The site on this target poses a mixed chemical problem. Broad aromatic side chains and prolines sit beside a helical patch of small, nonpolar residues, while polar and charged groups line the surrounding loops. A binder has to cover the greasy surface without leaving the polar groups poorly matched. The target is an SRPBCC domain-containing protein from Candidatus Bathyarchaeota archaeon, and the sequence shown may be one domain of it. The binder is a minibinder of 63 residues. All structures and all binding outcomes here are computed by a model, not measured.

Target sequence: MTTMEFKLTLNAPIETVWHTWTDSKDITNWFSPEAYIDPRMGGPYELYFDPSNHDHQSTKGCKITEIKPRTSLGFQWRGPDMFNETMNDPAPITFVHITFEVDSEKTHITVHHGGWGKGEKWEEAKAWHIRAWEGVLAGLEKYLG
Starting binder sequence: MKMSNKEYRILEKIVDRIREKQPDIPHLAYPISYLRKDDIDLSILTEKQRKIFLYFRKKYKKN

Computed backbone of the complex, before any changes:
């Protein structure tokens, strides 16, 4: 599998859903304890899962690679430190891309996470991230109600 | 301060028990994020796990 895909219908209008992915404060309600996002092409997309140390367990250094307001968002990804040698060194290898579509009074999103290499360490990293996405996206669904 | 890979795997197992026993807590993707959560019922952990969790909390929790 060279990419993973998750599809959700969220009980919120598209502007609200867009805000949950692109606002540094809003994203901390469902994705990471702290964040630094500047929602522009090439802007930072930094999620800090360890607030005590932004240099570890984070997407620090990751940048937005595509941004079309209320339509699509792409950013580089760094995995947790245990996958540094596989995913992050010397630079982030994988990437996330999300599409947003109006679905009546709700919003449909598709999350893609691609760039996965081959081998046992990559399979471990993929399995970890599938589980993480399932949990985090269920959390987003709950946050939006 | 950097959590070693060995410590991370230990914490991940403890967090898996938290996720199983308290599914009402919003799922956090990274186990280290659980060290800041105030709503964890530590009695759901074994005595050994609880001591380790509190040790990690003291060592790695930002204040």
């Amino acid at each position: 599998m060279t990419t993973m895909e998750f599809k959700l219908t969220l009980n919120a209008p598209i502007e609200t859903v867009w805000h949950t992915w692109t606002d540094s404060k809003d994203i901390t309600n469902w994705f990471s304890p702290e964040a630094y996002i500047d929602p522009r092409m090439g802007g930072p997309y930094e999620l800090y899962f360890d607030p005590s140390n932004h240099d570890h367990q984070s997407t620090k250094g990751c940048k937005i690679t595509e941004i079309k307001p209320r339509t699509s968002l792409g950013f580089q990804w760094r995995g947790p430190d245990m996958f540094n040698e596989t995913m992050n060194d010397p630079a982030p290898i994988t990437f996330v891309h999300i599409t947003f579509e109006v679905d009546s009074e709700k919003t449909h999103i598709t999350v893609h996470h691609g760039g996965w290499g081959k081998g046992e360490k990559w399979e471990e990293a993929k399995a970890w991230h599938i589980r993480a996405w399932e949990g985090v996206l269920a959390g987003l669904e709950k946050y939006l109600g | 301060m950097k959590m070693s890979n060995k410590e991370y795997r230990i914490l991940e197992k403890i967090v898996d028990r938290i996720r199983e026993k308290q599914p009402d807590i919003p799922h956090l993707a990274y186990p280290i994020s659980y060290l800041r959560k105030d709503d964890i019922d530590l009695s759901i952990l074994t005595e050994k796990q609880r001591k380790i969790f509190l040790y990690f909390r003291k060592k790695y929790k930002k204040n």

The target's helical patch includes Ala132, Gly135 and Val136. Its aromatic residues include Phe31, Phe49 and Trp128, and Asp50, Ser52, Asn53 and Gln57 are among its polar loop residues. The model does not place the starting binder on this surface with confidence, so its contacts cannot be read reliably. Each variant below is compared with the best design so far.

The first variant carries alanine 29 to isoleucine, in a binder loop. With no reliable placement, the contacts of Ala29 are unknown. Alanine 29 to isoleucine is predicted to be unfavorable for binding, and the starting design is kept. Ile29 has no dependable placement either, so the contacts do not explain the result.

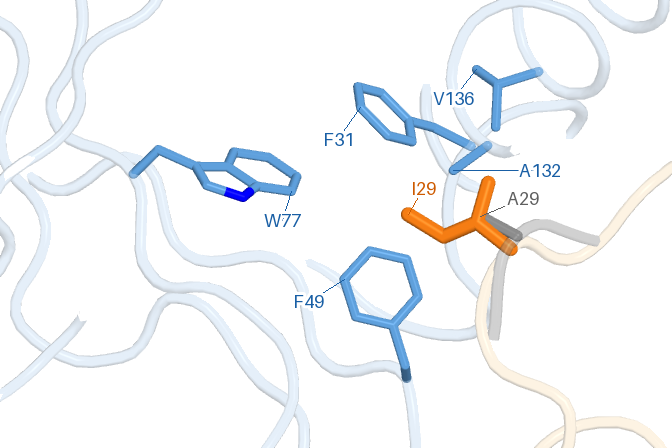
Alanine 29 to isoleucine on the binder, with the old side chain in gray, the new one in orange, and target residues Phe31, Phe49, Trp77, Ala132 and Val136 in blue. These views use one predicted model apiece and draw its polar contacts as dashes; some don't hold up in repeat predictions, and the text doesn't count them.

The next variant changes histidine 27 to phenylalanine in the same loop. The contacts of His27 are likewise unknown. Predicted effect on affinity, histidine 27 to phenylalanine: strongly beneficial. The change is carried forward. The binder now has a confident modelled position, with Phe27 lying against the target's Ala132, Gly135 and Val136. A likely reason is that a nonpolar ring suits this nonpolar patch better than the more polar imidazole.

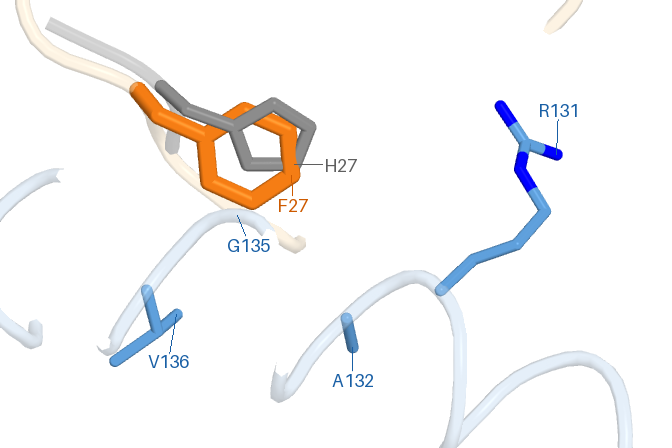
Histidine 27 to phenylalanine on the binder, shown with target residues Arg131, Ala132, Gly135 and Val136.

In helix 1, asparagine 5 to proline replaces a binder residue that rests against the target's Met82. Introduced into the best design so far, asparagine 5 to proline produces a predicted loss in binding to the target, and it is not kept. Pro5 makes no lasting contact with the target. Losing the contact with Met82 probably contributes.

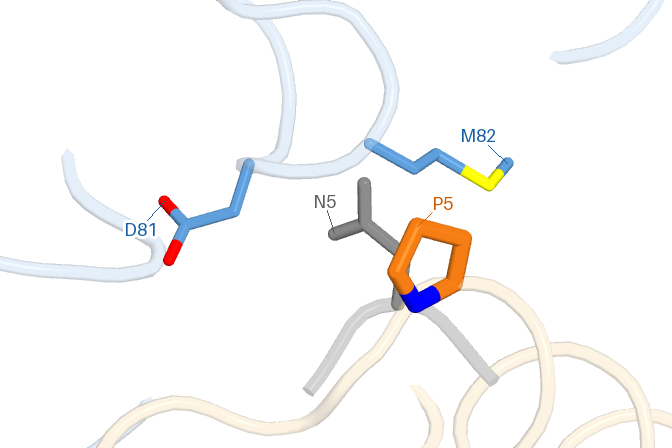
Asparagine 5 to proline on the binder, shown with target residues Asp81 and Met82.

Position 27 changes again, this time phenylalanine 27 to valine. Phe27 covers Ala132, Gly135 and Val136 on the target. Phenylalanine 27 to valine is predicted to be highly unfavorable for binding, so Phe27 stays. The model no longer settles on a dependable placement, and no contacts can be assigned to Val27. Valine is also nonpolar, so the likely shortfall is size: it cannot cover as much of the patch as a phenyl ring.

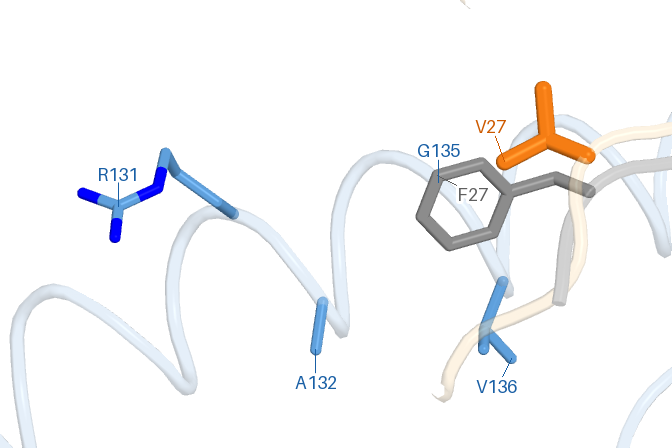
Phenylalanine 27 to valine on the binder, shown with target residues Arg131, Ala132, Gly135 and Val136.

At the binder's first residue, methionine 1 to phenylalanine replaces a side chain that only grazes the target's Asn53. Predicted effect on affinity, methionine 1 to phenylalanine: none expected. The best design is unchanged. The backbone of Phe1 hydrogen-bonds to Asn53, an interaction that does not depend directly on the side chain, which may be why the larger ring brings no advantage.

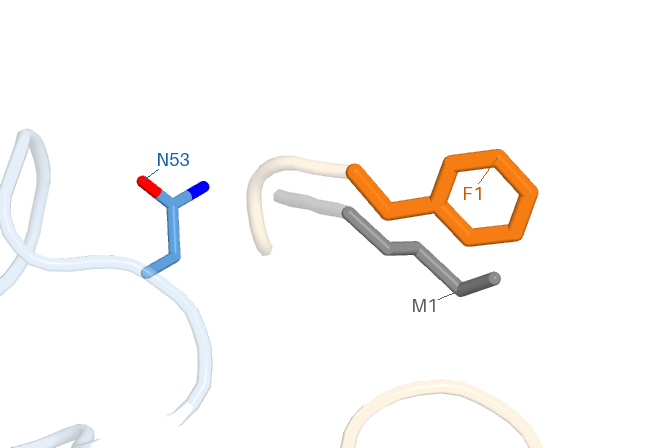
Methionine 1 to phenylalanine on the binder, shown with target residue Asn53.

Two changes come together in the next variant: methionine 1 to tyrosine, and arginine 36 to leucine in helix 2. Met1 has its slight contact with Asn53, and Arg36 lies against the target's Pro51. Introduced into the best design so far, the pair produces no net change in predicted binding to the target, and neither is kept. Tyr1 lightly meets Asp50, Ser52, Asn53 and His56, while Leu36 reaches both Pro33 and Pro51. The binder's unchanged Tyr60 also gains a hydrogen bond to Asp50 and contact with Asp50 and Ser52. These added contacts bring no predicted gain, and the separate effects of the two changes remain unknown.

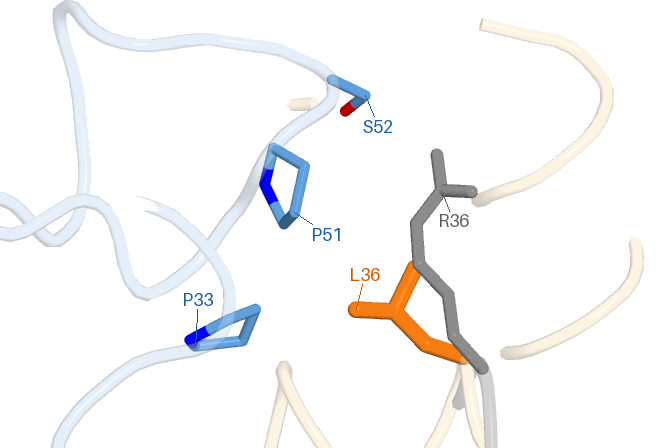
Arginine 36 to leucine on the binder, shown with target residues Pro33, Pro51 and Ser52.

The following variant combines tyrosine 30 to histidine, in the loop, with isoleucine 32 to asparagine, in helix 2. Tyr30 nestles among the target's Phe49, Gln57, Pro80 and Trp128, and Ile32 lies against Asp50 and Gln57. Together, tyrosine 30 to histidine and isoleucine 32 to asparagine are predicted to be unfavorable for binding, and both are dropped. His30 keeps all four neighbors, whereas Asn32 has only light contact with Phe49, Asp50 and Gln57. The binder's Arg9 gains contact with Met82. Weaker packing by the polar Asn32 is a plausible cause, but the pair does not isolate it.

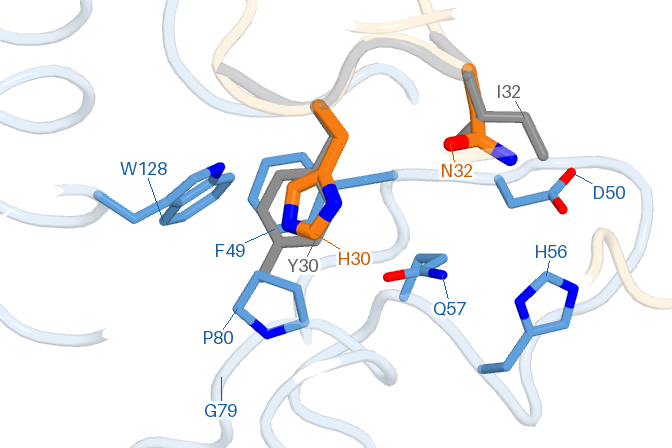
Tyrosine 30 to histidine and isoleucine 32 to asparagine on the binder, shown with target residues Phe49, Asp50, His56, Gln57, Gly79, Pro80 and Trp128.

Leucine 28 to glutamate alters a loop residue that just reaches the target's Phe31. Predicted effect on affinity, leucine 28 to glutamate: detrimental. Leu28 therefore remains. Glu28 lightly touches Phe31, Ser32 and Pro33. A negative charge probably gains too little from this partly nonpolar surface to repay its loss of water.

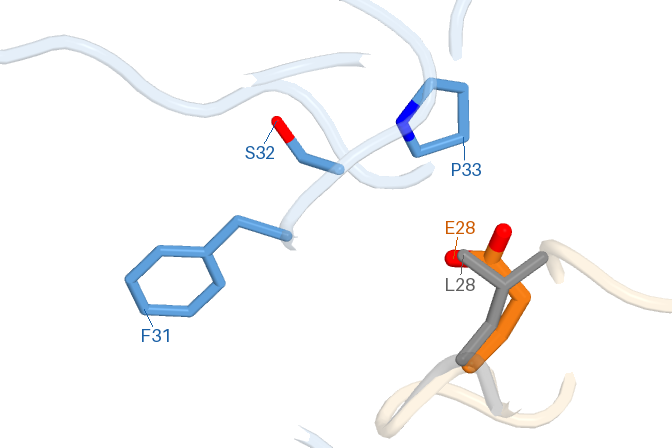
Leucine 28 to glutamate on the binder, shown with target residues Phe31, Ser32 and Pro33.

Proline 23 to tyrosine changes a loop residue in slight contact with the target's Lys142. Introduced into the best design so far, proline 23 to tyrosine produces a large predicted loss in binding to the target, and Pro23 is retained. The model loses its confident placement of the binder, so no contacts can be given for Tyr23 and the cause stays open.

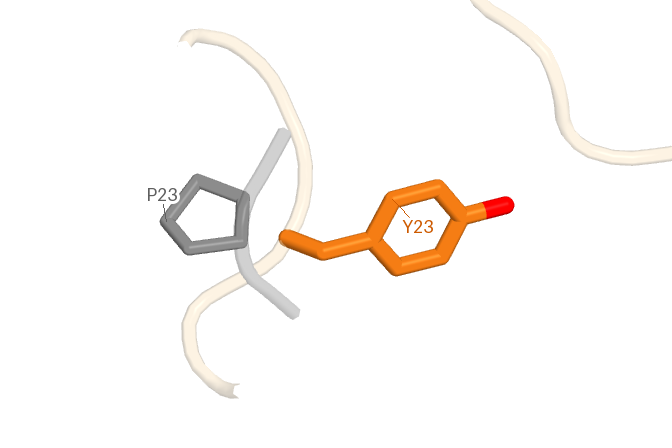
Proline 23 to tyrosine on the binder, with the variant laid onto the earlier design's pose and no target residue close enough to be drawn.

The next variant joins tyrosine 8 to phenylalanine, in helix 1, with leucine 28 to tyrosine, in the loop. Tyr8 rests on the target's Gln57 and Met82, and Leu28 only brushes Phe31. Together, tyrosine 8 to phenylalanine and leucine 28 to tyrosine are predicted to be highly favorable for binding. Both are carried forward. Phe8 contacts Gln57, Pro80, Met82 and Trp128, while Tyr28 settles against Phe31, Ser32 and Pro33. The binder's Arg9 is also no longer close to the like-charged Lys121. Broader aromatic contact at both positions is a reasonable explanation, although the share owed to each change is unknown.

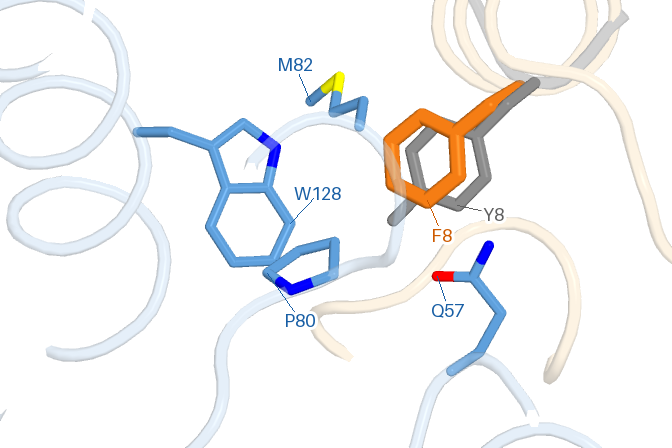
Tyrosine 8 to phenylalanine on the binder, shown with target residues Gln57, Pro80, Met82 and Trp128.

Proline 26 to lysine alters a loop residue with no steady contact on the target. Predicted effect on affinity, proline 26 to lysine: beneficial. Lys26 is carried forward. It lightly meets the target's Thr28 and Asn29, while Tyr28 gives up its contact with Phe31. A long, polar side chain beside polar residues may help, but such light contact explains the gain only tentatively.

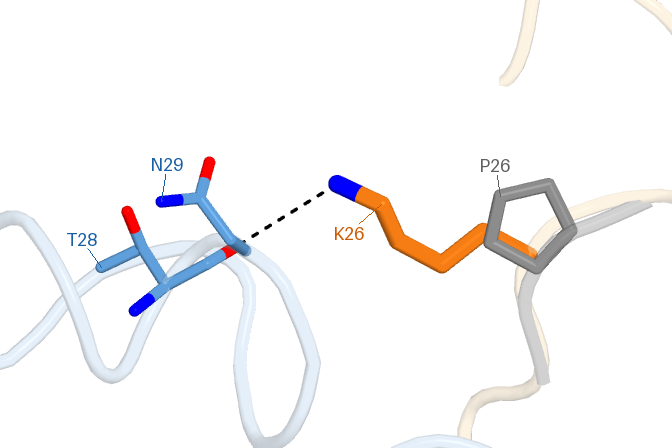
Proline 26 to lysine on the binder, shown with target residues Thr28 and Asn29.

Glutamate 12 to tyrosine, in helix 1, is then paired with lysine 26 to arginine. Glu12 hydrogen-bonds to the target's Trp128, and Lys26 has its light contact with Thr28 and Asn29. Introduced into the best design so far, the pair produces a predicted loss in binding to the target, and neither change is kept. Tyr12 stacks against Trp128 without the hydrogen bond. Arg26 hydrogen-bonds to the backbone of Thr28 and lies against Asn29, while Tyr28 loses contact with Ser32. The missing hydrogen bond from position 12 may outweigh the new contacts at position 26, but the two effects are not separated.

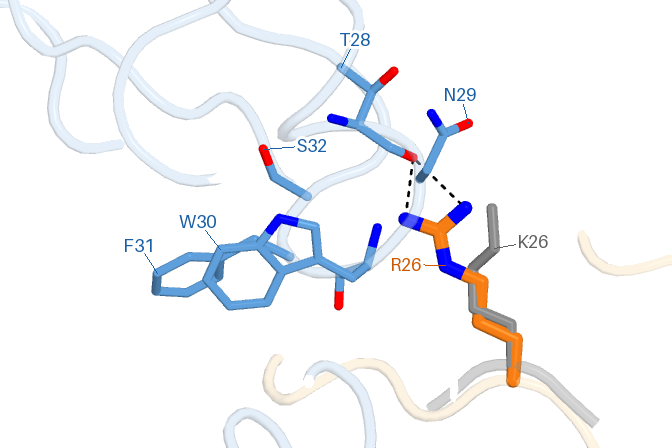
Lysine 26 to arginine on the binder, shown with target residues Thr28, Asn29, Trp30, Phe31 and Ser32.

In helix 3, tyrosine 60 to phenylalanine removes a hydroxyl from a residue whose backbone hydrogen-bonds to the target's Ser52. Tyrosine 60 to phenylalanine is predicted to be neutral for binding, and Tyr60 stays in the best design. Phe60 keeps the same backbone hydrogen bond, which probably explains why losing the hydroxyl matters little.

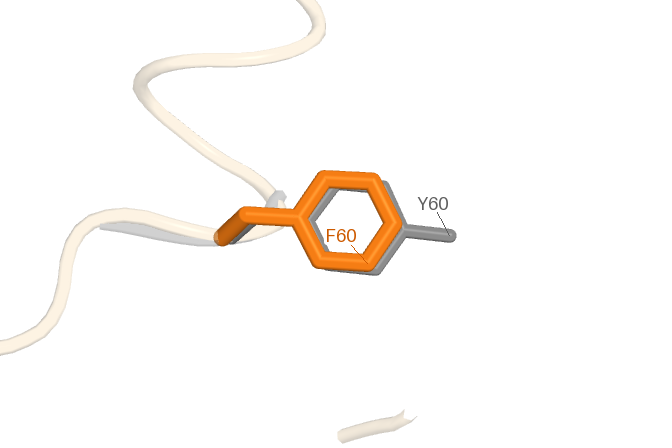
Tyrosine 60 to phenylalanine on the binder, with no target residue close enough to be drawn.

Two helical positions change next: asparagine 5 to isoleucine and isoleucine 32 to glycine. Asn5 lies against the target's Met82, and Ile32 against Asp50 and Gln57. Predicted effect on affinity, asparagine 5 to isoleucine with isoleucine 32 to glycine: strongly detrimental. Both original residues stay. The binder loses its confident placement, so no new contacts can be compared. Glycine has no side chain to replace the packing of Ile32, a likely contributor, but the pair leaves the blame undivided.

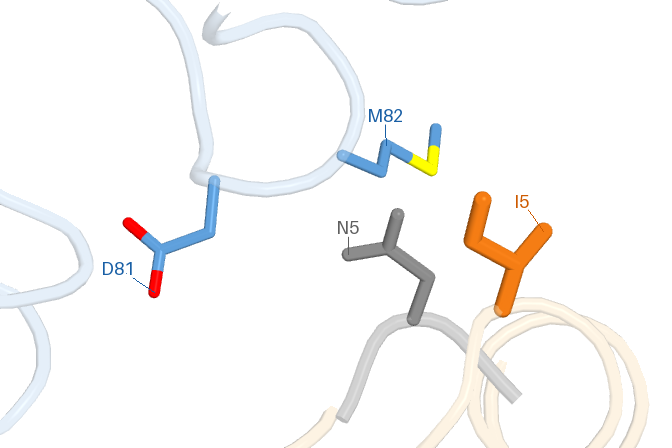
Asparagine 5 to isoleucine on the binder, shown with target residues Asp81 and Met82.

In the loop, aspartate 24 to serine is combined with tyrosine 28 to alanine. Asp24 lightly touches the target's Lys142, and Tyr28 covers Ser32 and Pro33. Introduced into the best design so far, the pair produces a predicted loss in binding to the target, and it is set aside. Neither Ser24 nor Ala28 holds a steady contact. Lys26 gains a hydrogen bond to the backbone of Asn29, but the binder's Ser33 no longer rests on the target's Pro33. Loss of the tyrosine ring is a likely factor, though the loss of negative charge near Lys142 may also contribute.

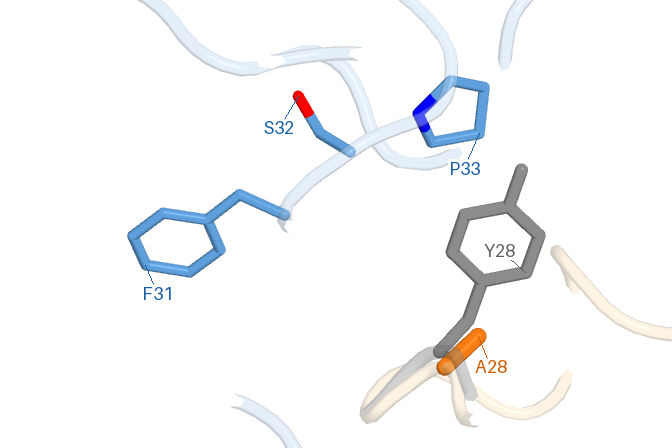
Tyrosine 28 to alanine on the binder, shown with target residues Phe31, Ser32 and Pro33.

Methionine 1 to histidine returns to the binder's first residue, whose backbone now hydrogen-bonds to the target's Asn53. Methionine 1 to histidine is predicted to be neutral for binding, and Met1 remains. His1 preserves the backbone hydrogen bond, consistent with a minor role for the side chain.

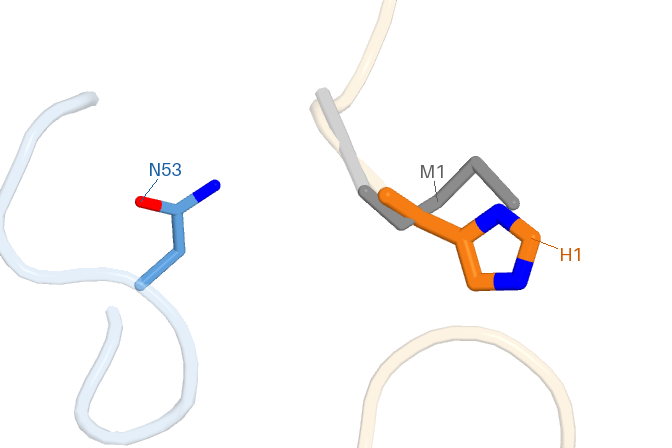
Methionine 1 to histidine on the binder, shown with target residue Asn53.

Isoleucine 14 to valine makes a small trim in helix 1, at a residue without steady contact on the target. Predicted effect on affinity, isoleucine 14 to valine: none expected. Ile14 is kept. Val14 also stays clear of the target, although Lys26 gains contact with Asn29. The similar size and nonpolar character of the two residues fit the neutral result.

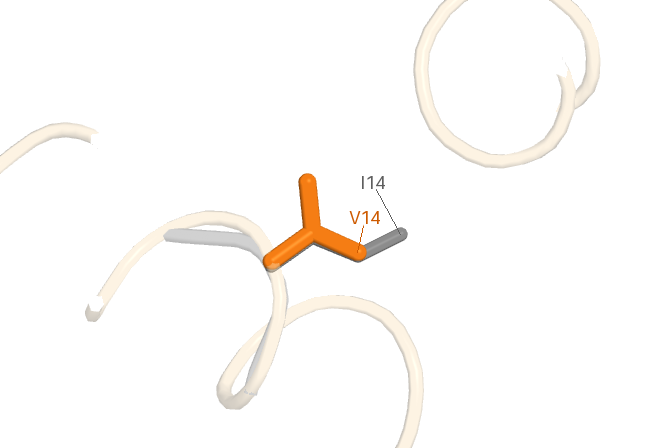
Isoleucine 14 to valine on the binder, with no target residue close enough to be drawn.

Tyrosine 30 to glutamine replaces the loop ring that touches the target's Phe49, Gln57, Pro80 and Trp128. Introduced into the best design so far, tyrosine 30 to glutamine produces no net change in predicted binding to the target, and Tyr30 stays. Gln30 keeps all four contacts, which probably accounts for the tolerance.

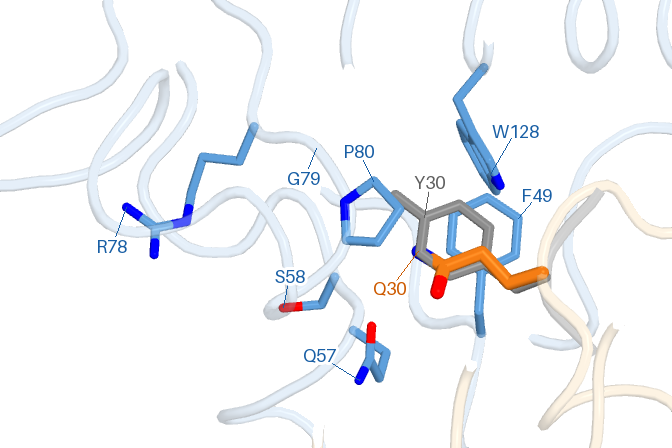
Tyrosine 30 to glutamine on the binder, shown with target residues Phe49, Gln57, Ser58, Arg78, Gly79, Pro80 and Trp128.

The overall best is the design that gained proline 26 to lysine, on top of phenylalanine 8, phenylalanine 27 and tyrosine 28. Its predicted binding is far better than that of the start, with a confident modelled interface.

Final binder sequence: MKMSNKEFRILEKIVDRIREKQPDIKFYAYPISYLRKDDIDLSILTEKQRKIFLYFRKKYKKN

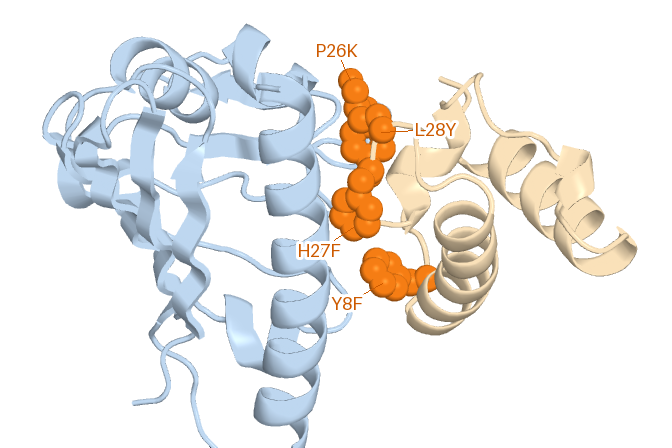
The whole final complex, with the target in pale blue, the binder in pale orange, and the side chains that differ from the start as orange spheres.

For this target, the predictions favor a large, nonpolar aromatic at binder position 27, against Gly135 and Val136 and the neighboring helical patch; histidine and valine both fare far worse there. They also favor phenylalanine at 8, over Gln57, Pro80, Met82 and Trp128, together with tyrosine at 28, beside Ser32 and Pro33. Those two arrived as a pair, so their individual value is uncertain, but glutamate at 28 is unfavorable and alanine there belongs to a losing pair.

Around this core, lysine at 26 is preferred to proline near Thr28 and Asn29. Asparagine at 5 is preferred to proline beside Met82. Isoleucine at 32, against Asp50 and Gln57, and glutamate at 12, hydrogen-bonded to Trp128, are best kept, though their replacements were tested only in pairs. Proline 23, whose backbone hydrogen-bonds to Lys142, should not become tyrosine. Positions 1, 14 and 60 tolerate the single changes tried, and 30 accepts glutamine. The main things to avoid are shrinking the ring at 27, placing a negative charge at 28, and assuming that more contacts alone mean stronger predicted binding.